Student: The target is a DUF3368 domain-containing protein from Cyanobacteriota: MNYQSSIVCDTGPLISLEKIKNGYQFINQLYNQIFVPKIVIEELYRGQFANWDDYKYFYSVGDCLKIVEEELETLPILEILDNGEKQAIQLAYQLQLPLLIEEEKGRKIAQQLGLKFSGIAGQILKANRENLITSEEAKKKLGELLNNGRIGQKMYNELANAIL

The starting nanobody, numbered sequentially along its chain, is: QVQLQESGGGLVQPGGSLRLSCAASGFTVSEDFMYWVRQAPEKGLEWVSTINDDGGQKYYKESVKGRFTVSRDNAKNTLYLQMNSLKPEDAAQYYCATLYWESDDYAKMYRGQGTQVTVSS

Predicted structure:
Amino acid sequence: MNYQSSIVCDTGPLISLEKIKNGYQFINQLYNQIFVPKIVIEELYRGQFANWDDYKYFYSVGDCLKIVEEELETLPILEILDNGEKQAIQLAYQLQLPLLIEEEKGRKIAQQLGLKFSGIAGQILKANRENLITSEEAKKKLGELLNNGRIGQKMYNELANAIL
Amino acid sequence: QVQLQESGGGLVQPGGSLRLSCAASGFTVSEDFMYWVRQAPEKGLEWVSTINDDGGQKYYKESVKGRFTVSRDNAKNTLYLQMNSLKPEDAAQYYCATLYWESDDYAKMYRGQGTQVTVSS
């Protein structure tokens, strides 16, 4: 099994990808496999689509998301988090993979568990540093996150200035 | 017909040792990871240890680190858990498990029937 370019993802970063034009194609340039707990998948499509296939078609997900169904209890330190975050952090910890997570409480706990983590704004900067997207494309994607409320103006200014 | 079959459980005194085995049949255990999980009475399944496909990477729940050792023998299609310095809180039904890919984008945890470990003084 090839673990290069593998990452675990929580709901928040996937919602951020929904707000970026061709967001799933963008993130697939960085990661071959994105592991997502089944409960996170259910959070994404319910209320808007009849099933997961409709969501995948609408957002052009392709095969970049890999759904993982597990019955494990989460670590006690995770108990204060919502169910999606609990399972995403638990999965990243047991697989020892990095984690895409954007909520501050979940990030603090991920750090305490020694996990590497990032959000979509950080992945935009990573893609630019790796020459997968131009600085102009990176600023446009950051702008899409700002305009859709996924990052604040202060964070946008800091990250956009770092791209120069 | 995929099967995982655990063995090697039993009754031991605190401080004792047991070696669990997990024999796989109907598939090759060359997937991403193999796991040991356990379930105490009236509790859910909890993760204990993970081992990657060639055995080069091994991970442990903090409470068993230094006492348990996971290993595999791919030629025998078998997973092992060496449990030393057993404590009463280690008493549980122990299962080996794997992520089994039901489709290109969907995996489900698959486990055997388990083997009972009892620790009593």
């Amino acid at each position: 099994m090839n673990y290069q370019s593998s990452i675990v993802c929580d709901t928040g970063p996937l919602i951020s990808l929904e707000k970026i034009k061709n967001g799933y194609q963008f993130i697939n340039q960085l990661y071959n496999q994105i592991f997502v707990p089944k409960i996170v998948i259910e959070e994404l499509y319910r209320g808007q689509f009849a099933n997961w296939d409709d969501y995948k078609y609408f957002y052009s997900v392709g095969d970049c998301l890999k759904i993982v169904e597990e019955e494990l209890e989460t670590l006690p330190i995770l108990e204060i988090l919502d169910n999606g975050e609990k399972q995403a952090i638990q999965l990243a910890y047991q697989l020892q993979l990095p984690l895409l997570i954007e909520e501050e409480k979940g990030r603090k706990i991920a750090q305490q568990l020694g996990l590497k983590f990032s959000g979509i704004a950080g992945q935009i900067l990573k893609a630019n540093r790796e020459n997968l997207i131009t600085s102009e494309e990176a600023k446009k994607k950051l702008g899409e996150l700002l305009n859709n409320g996924r990052i604040g103006q202060k964070m946008y200014n800091e990250l956009a200035n770092a791209i120069l | 017909q995929v099967q995982l079959q655990e063995s090697g459980g039993g009754l031991v005194q605190p401080g004792g040792s047991l070696r669990l085995s997990c024999a796989a049949s109907g598939f090759t255990v060359s997937e991403d990871f193999m796991y040991w999980v356990r379930q105490a009475p009236e509790k859910g399944l909890e993760w204990v240890s993970t081992i990657n496909d060639d055995g080069g990477q091994k991970y442990y729940k903090e409470s068993v680190k230094g006492r348990f050792t996971v290993s595999r023998d791919n030629a025998k299609n078998t997973l092992y858990l060496q449990m030393n310095s057993l404590k009463p809180e280690d008493a549980a039904q122990y299962y080996c498990a794997t992520l089994y890919w039901e489709s290109d984008d969907y995996a489900k945890m698959y486990r055997g029937q388990g083997t009972q470990v009892t620790v009593s003084s």

Tutor: All structures and binding effects here are computed predictions, with no experimental measurements behind them.

Student: What happens with lysine in place of the binder's Asp53, which hydrogen-bonds to the backbone of target Met1?

Tutor: This variant is expected to be a weaker binder than the starting design, our reference. It has no reliably predicted position on the target. Lysine cannot accept a hydrogen bond as aspartate does, which may matter here.

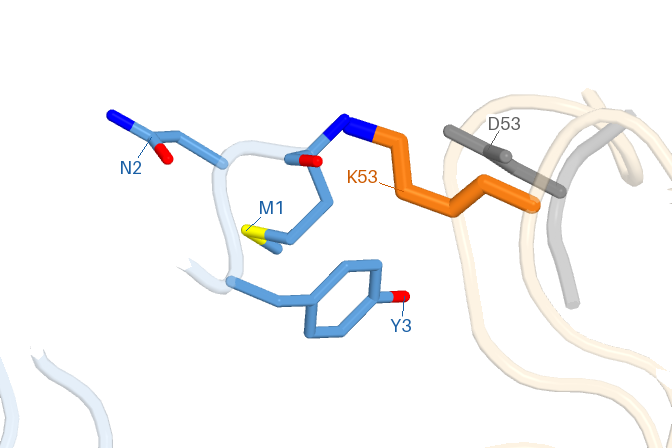
Lysine (orange) in place of Asp53 (gray), overlaid on the reference pose, with target Met1, Asn2 and Tyr3 (blue). Each close-up shows one of several predicted models, with close polar atoms joined by dashes; the description keeps to bonds found in a majority of the models.

Student: In CDR3, Met109 pairs its backbone with target Glu69 and rests against Leu72. What about leucine in its place?

Tutor: A weaker binder is expected, with no dependable pose. Leucine keeps the same backbone groups, so side-chain fit may be responsible.

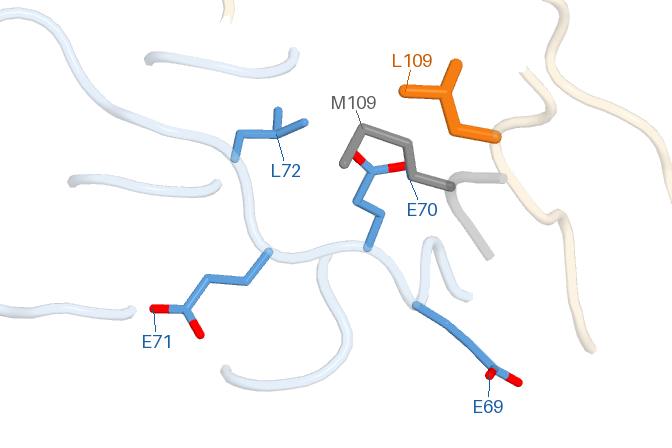
Leucine in place of Met109, with target Glu69 through Leu72.

Student: Suppose we put arginine in place of Phe33, histidine in place of Tyr59, tryptophan in place of Asp104 and glutamate in place of Asp105. The first three touch target Tyr3, Gln96 and Lys66, respectively; Asp105 contacts Lys56 and Ile67.

Tutor: That is expected to be a weaker binder too. Its placement is uncertain, and no single change can be blamed.

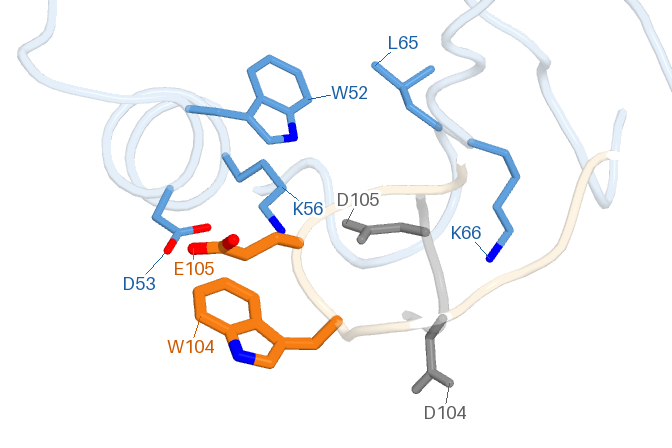
Tryptophan and glutamate in place of Asp104 and Asp105, overlaid on the reference pose near target Lys56, Leu65 and Lys66.

Student: And glutamate in place of Asp53, the partner of target Met1?

Tutor: Again we expect a weaker binder, without a settled pose. Both keeping and reversing the charge fare worse, so aspartate's short reach may be what suits this spot.

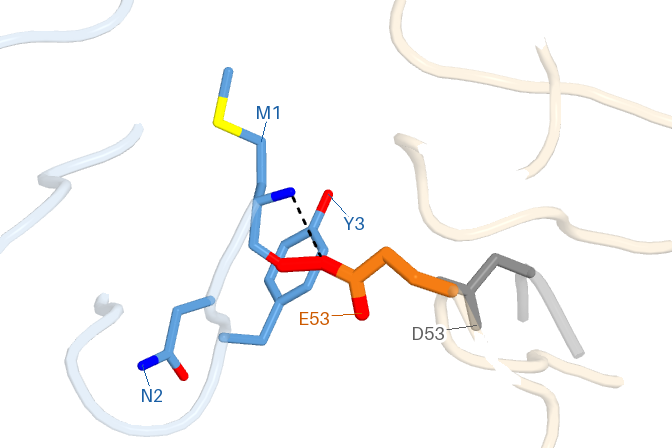
Glutamate in place of Asp53, with target Met1, Asn2 and Tyr3.

Student: How about tyrosine in place of Phe33, threonine in place of Asp104, arginine in place of Lys108 and histidine in place of Met109? Between them, the originals touch target Tyr3, Lys66, Glu69 and Leu72.

Tutor: The combination is expected to be a weaker binder. Its contacts are too uncertain to explain why.

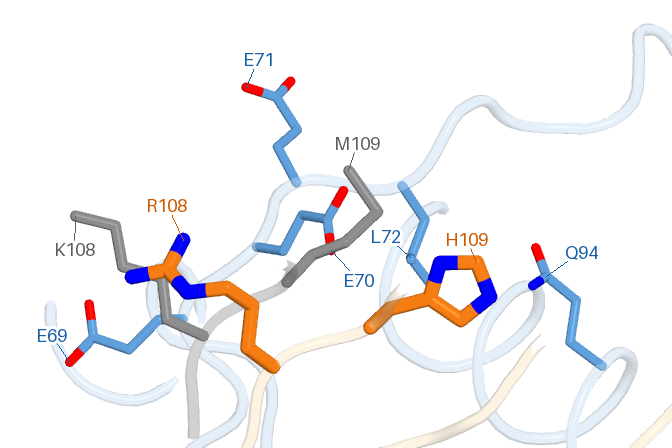
Arginine and histidine in place of Lys108 and Met109, with target Glu69 through Leu72 and Gln94.

Student: The binder's Leu99 only grazes target Val68. What does tyrosine in its place do?

Tutor: It is expected to make a weaker binder. No clear arrangement emerges; perhaps the bulky ring lacks room.

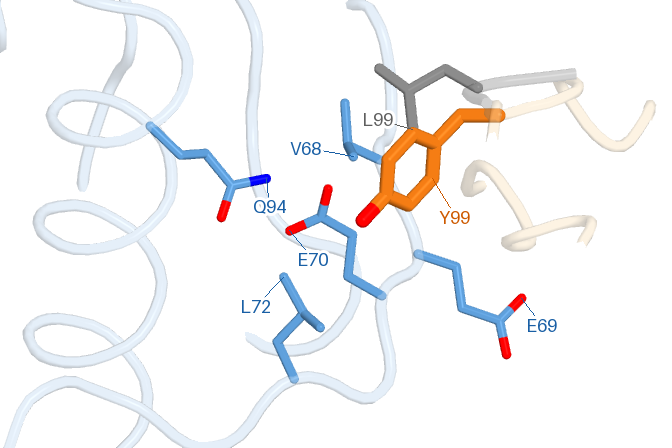
Tyrosine in place of Leu99, overlaid on the reference pose near target Val68, Glu69 and Glu70.

Student: Consider leucine in place of Phe33, histidine in place of Tyr35, proline in place of Asp104 and aspartate in place of Tyr106. The first three contact target Tyr3, Leu95 and Lys66; Tyr106 lies against Lys38, Ile67 and Glu69.

Tutor: Expect a weaker binder, with its position unresolved. Aspartate might repel target Glu69, though the changes cannot be separated.

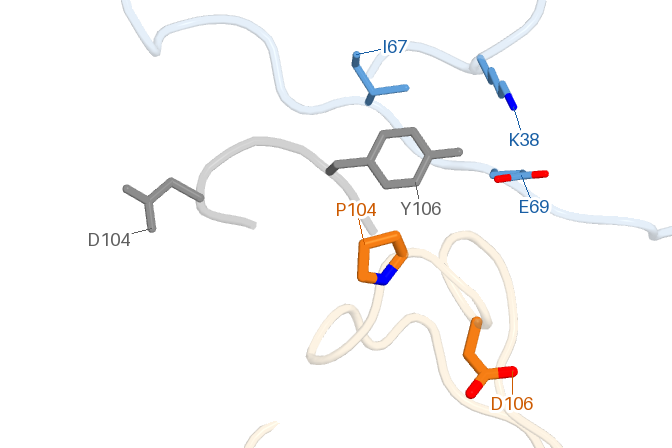
Proline and aspartate in place of Asp104 and Tyr106, overlaid on the reference pose near target Lys38, Ile67 and Glu69.

Student: What about just proline in place of Tyr106, which also hydrogen-bonds to target Lys38 and Glu69?

Tutor: This too is expected to be a weaker binder, and it lacks a reliable pose. Proline removes the aromatic ring and hydroxyl while constraining the backbone; either effect could hurt.

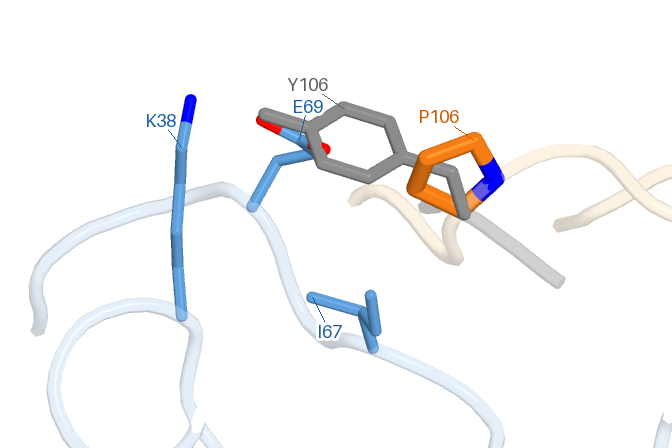
Proline in place of Tyr106, with target Lys38, Ile67 and Glu69.

Student: Take serine in place of Asp32, tyrosine in place of Phe33, asparagine in place of Tyr35 and histidine in place of Tyr106. The CDR1 residues touch target Met1, Tyr3 and Leu95, while Tyr106 spans Lys38 and Glu69.

Tutor: The expectation is a weaker binder, so the starting design remains the reference. Shrinking two tyrosines may cost packing, but there is no trustworthy pose to show it.

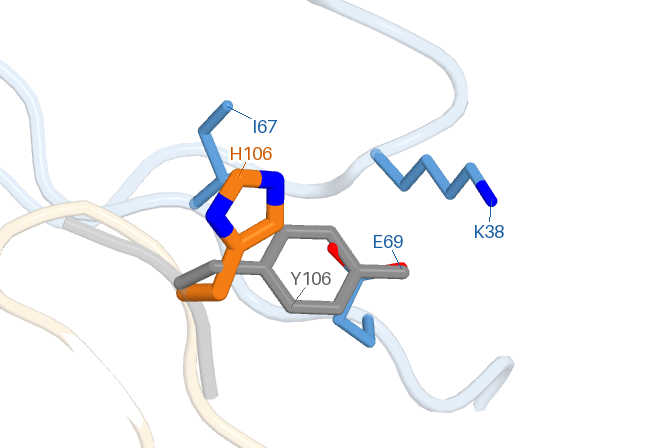
Histidine in place of Tyr106, with target Lys38, Ile67 and Glu69.

Student: What about arginine alone in place of Lys108, which leans on target Glu69?

Tutor: This variant is expected to be a stronger binder and becomes the reference. Arg108 forms a salt bridge with Glu69, probably because its longer, forked side chain meets the carboxylate more readily. The same change appears in an earlier, unfavorable combination, so a group can hide a useful member.

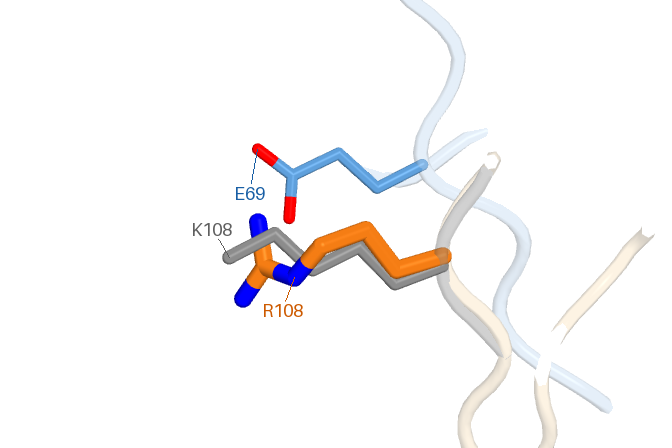
Arginine in place of Lys108, with target Glu69.

Student: Now take leucine in place of each of Asp32, Ala107 and Met109, and asparagine in place of Tyr35. In this reference, Asp32 and Tyr35 hydrogen-bond to target Tyr3 and Glu70, while the other two pair with the target backbone along Ile67 to Glu69.

Tutor: A much weaker binder is expected, with no convincing placement. Extra bulk at 107 might disturb the strand pairing, but leucine at 109 is already unfavorable alone.

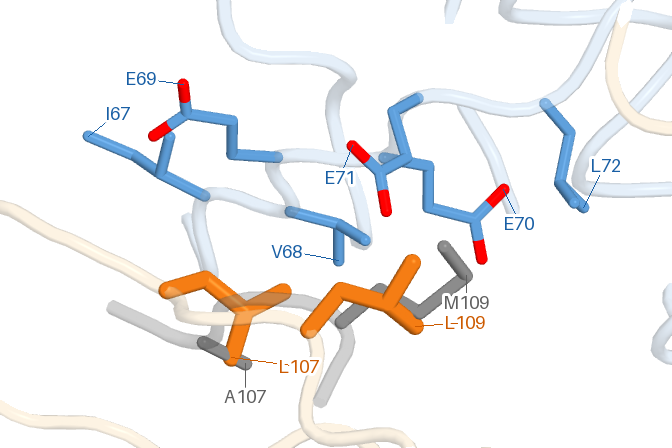
Leucines in place of Ala107 and Met109, overlaid on the reference pose near target Ile67 through Leu72.

Student: What of serine in place of Thr50, methionine in place of Leu99, lysine in place of Trp101 and tyrosine in place of Arg108? On the target, Thr50 bonds to Gln94, Leu99 brushes Val68, Trp101 covers Met1, Phe35 and Lys66, and Arg108 pairs with Glu69.

Tutor: Together they are expected to give a far weaker binder. The pose is uncertain, though losing both the salt bridge and tryptophan's broad surface is a plausible cause.

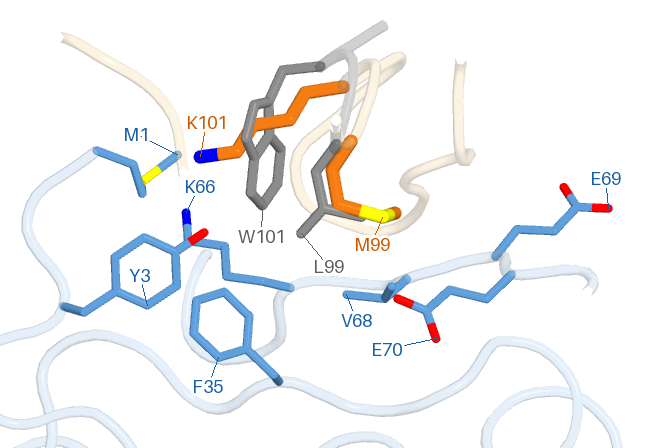
Methionine and lysine in place of Leu99 and Trp101, overlaid on the reference pose near target Phe35, Lys66 and Val68.

Student: And aspartate in place of Glu31, asparagine in place of Asp105, valine in place of Tyr106 and glycine in place of Arg108? The first two make backbone bonds to target Met1 and Ile67; the others both engage Glu69.

Tutor: We again expect a much weaker binder, with no firm pose. Removing two side chains that hold target Glu69 may contribute.

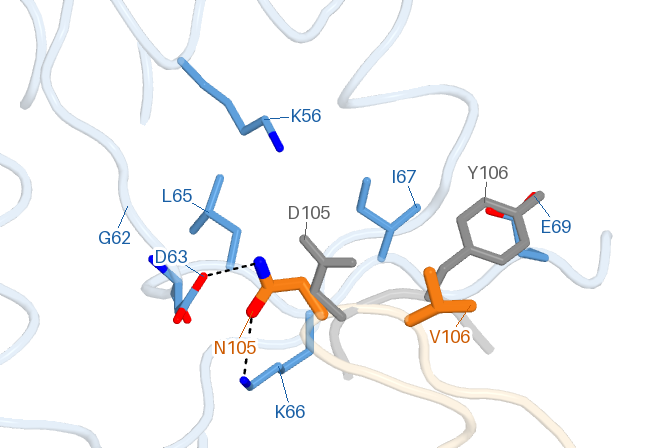
Asparagine and valine in place of Asp105 and Tyr106, with target Asp63, Ile67 and Glu69.

Student: Suppose we put asparagine in place of Asp32, serine in place of Gly55, threonine in place of Asp104 and valine in place of Met109. Gly55 has no steady partner; the others contact target Tyr3, Lys66 and Glu69 through Leu72, respectively.

Tutor: That is expected to be a weaker binder. The nanobody shifts: Thr104 keeps the backbone bond to target Lys66, but Asn32 only skims Tyr3, and Val109 touches Leu72 without bonding to Glu69. Ser55 stays free. Contacts elsewhere are both gained and lost; the shorter strand pairing and Thr50's lost bond to target Gln94 may tip the balance.

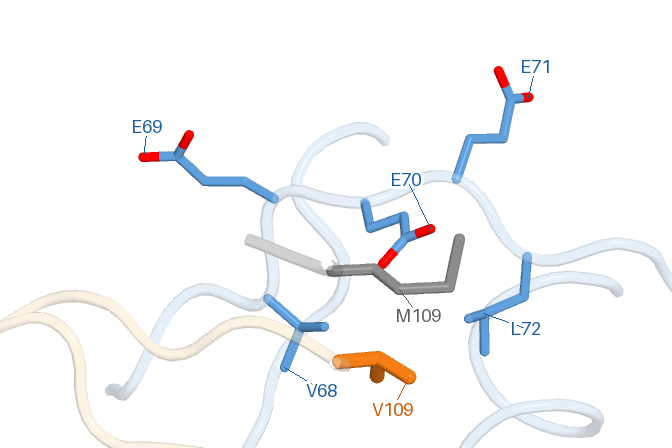
Valine in place of Met109, with target Val68 through Leu72.

Student: How about aspartate in place of Glu31, histidine in place of Asn52, threonine in place of Asp105 and valine in place of Met109? Asn52 has no lasting contact; the others make backbone bonds to target Met1, Ile67 and Glu69.

Tutor: This variant is expected to be a far stronger binder, and all four changes enter the reference. His52 hydrogen-bonds to the backbone of target Leu95 and Gln96. Thr105 and Val109 keep their backbone bonds and touch target Asp63 and Glu70, while Asp31 lets go of Met1.

The pose shifts, bringing binder Phe33 against target Phe35 and Leu97 and letting binder Tyr35 bond to Gln94, at the cost of framework contacts with target Leu72 and Glu73. A closer fit around target residues 94 to 97 may explain the gain, but no change earns the credit alone.

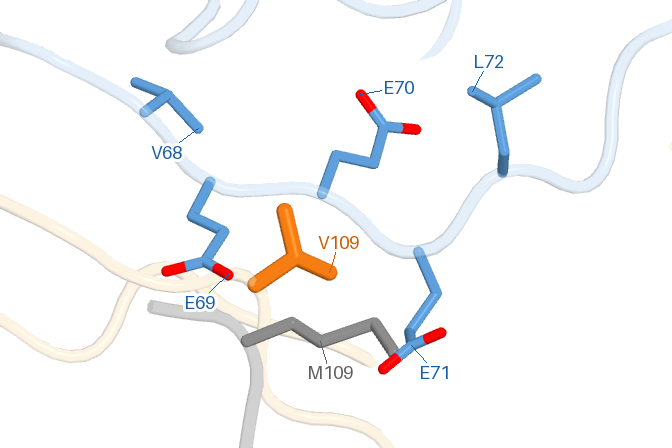
Valine in place of Met109, beside target Val68 through Leu72.

Student: What does tyrosine in place of Asp54 do? That binder residue has no steady target contact.

Tutor: A much weaker binder is expected, so aspartate stays. Tyr54 merely brushes target Asn2 and Gln4. CDR3 gains some packing, but Thr105 loses target Asp63, and Tyr106 loses its packing against Lys38 and its bond to Glu69. The cost therefore seems indirect.

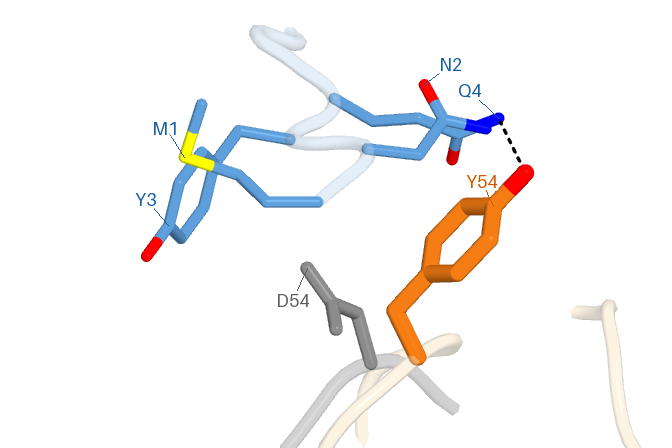
Tyrosine in place of Asp54, with target Met1 through Gln4.

Student: Which design is best overall?

Tutor: The one carrying Asp31, His52, Thr105, Arg108 and Val109. Its interface is confidently modelled, and it is expected to be a far stronger binder than the start: QVQLQESGGGLVQPGGSLRLSCAASGFTVSDDFMYWVRQAPEKGLEWVSTIHDDGGQKYYKESVKGRFTVSRDNAKNTLYLQMNSLKPEDAAQYYCATLYWESDTYARVYRGQGTQVTVSS

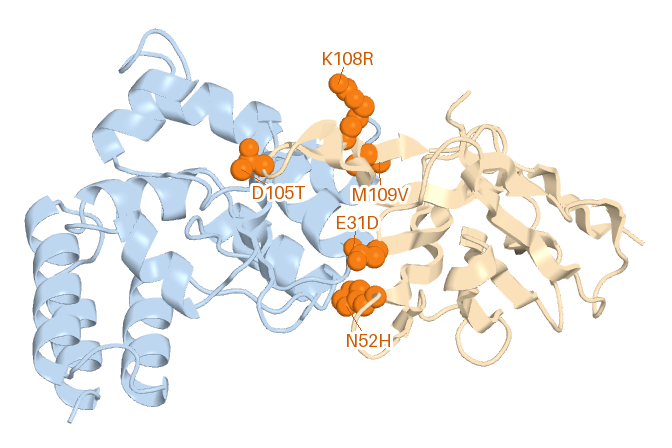
The final complex, with the target pale blue, the binder pale orange and side chains that differ from the start as orange spheres.

Student: So what does this target want from a binder?

Tutor: The predictions favor a CDR3 whose backbone at 105, 107 and 109 pairs with target Ile67 and Glu69, here using compact side chains. Around it, they favor tryptophan at 101 against target Phe35 and Lys66, tyrosine at 106 across Lys38 and Glu69, and arginine at 108 for Glu69's charge.

At target Tyr93 through Leu97, they favor aromatic packing from binder Phe33, Tyr35, Trp47 and Tyr59, with Thr50 and His52 hydrogen-bonding to the target backbone.

They disfavor proline at 106, leucine at 109, tyrosine at 54 or 99, and lysine or glutamate at 53. Stripping away Tyr35 or Trp101 also looks risky, though that evidence comes only from combined changes.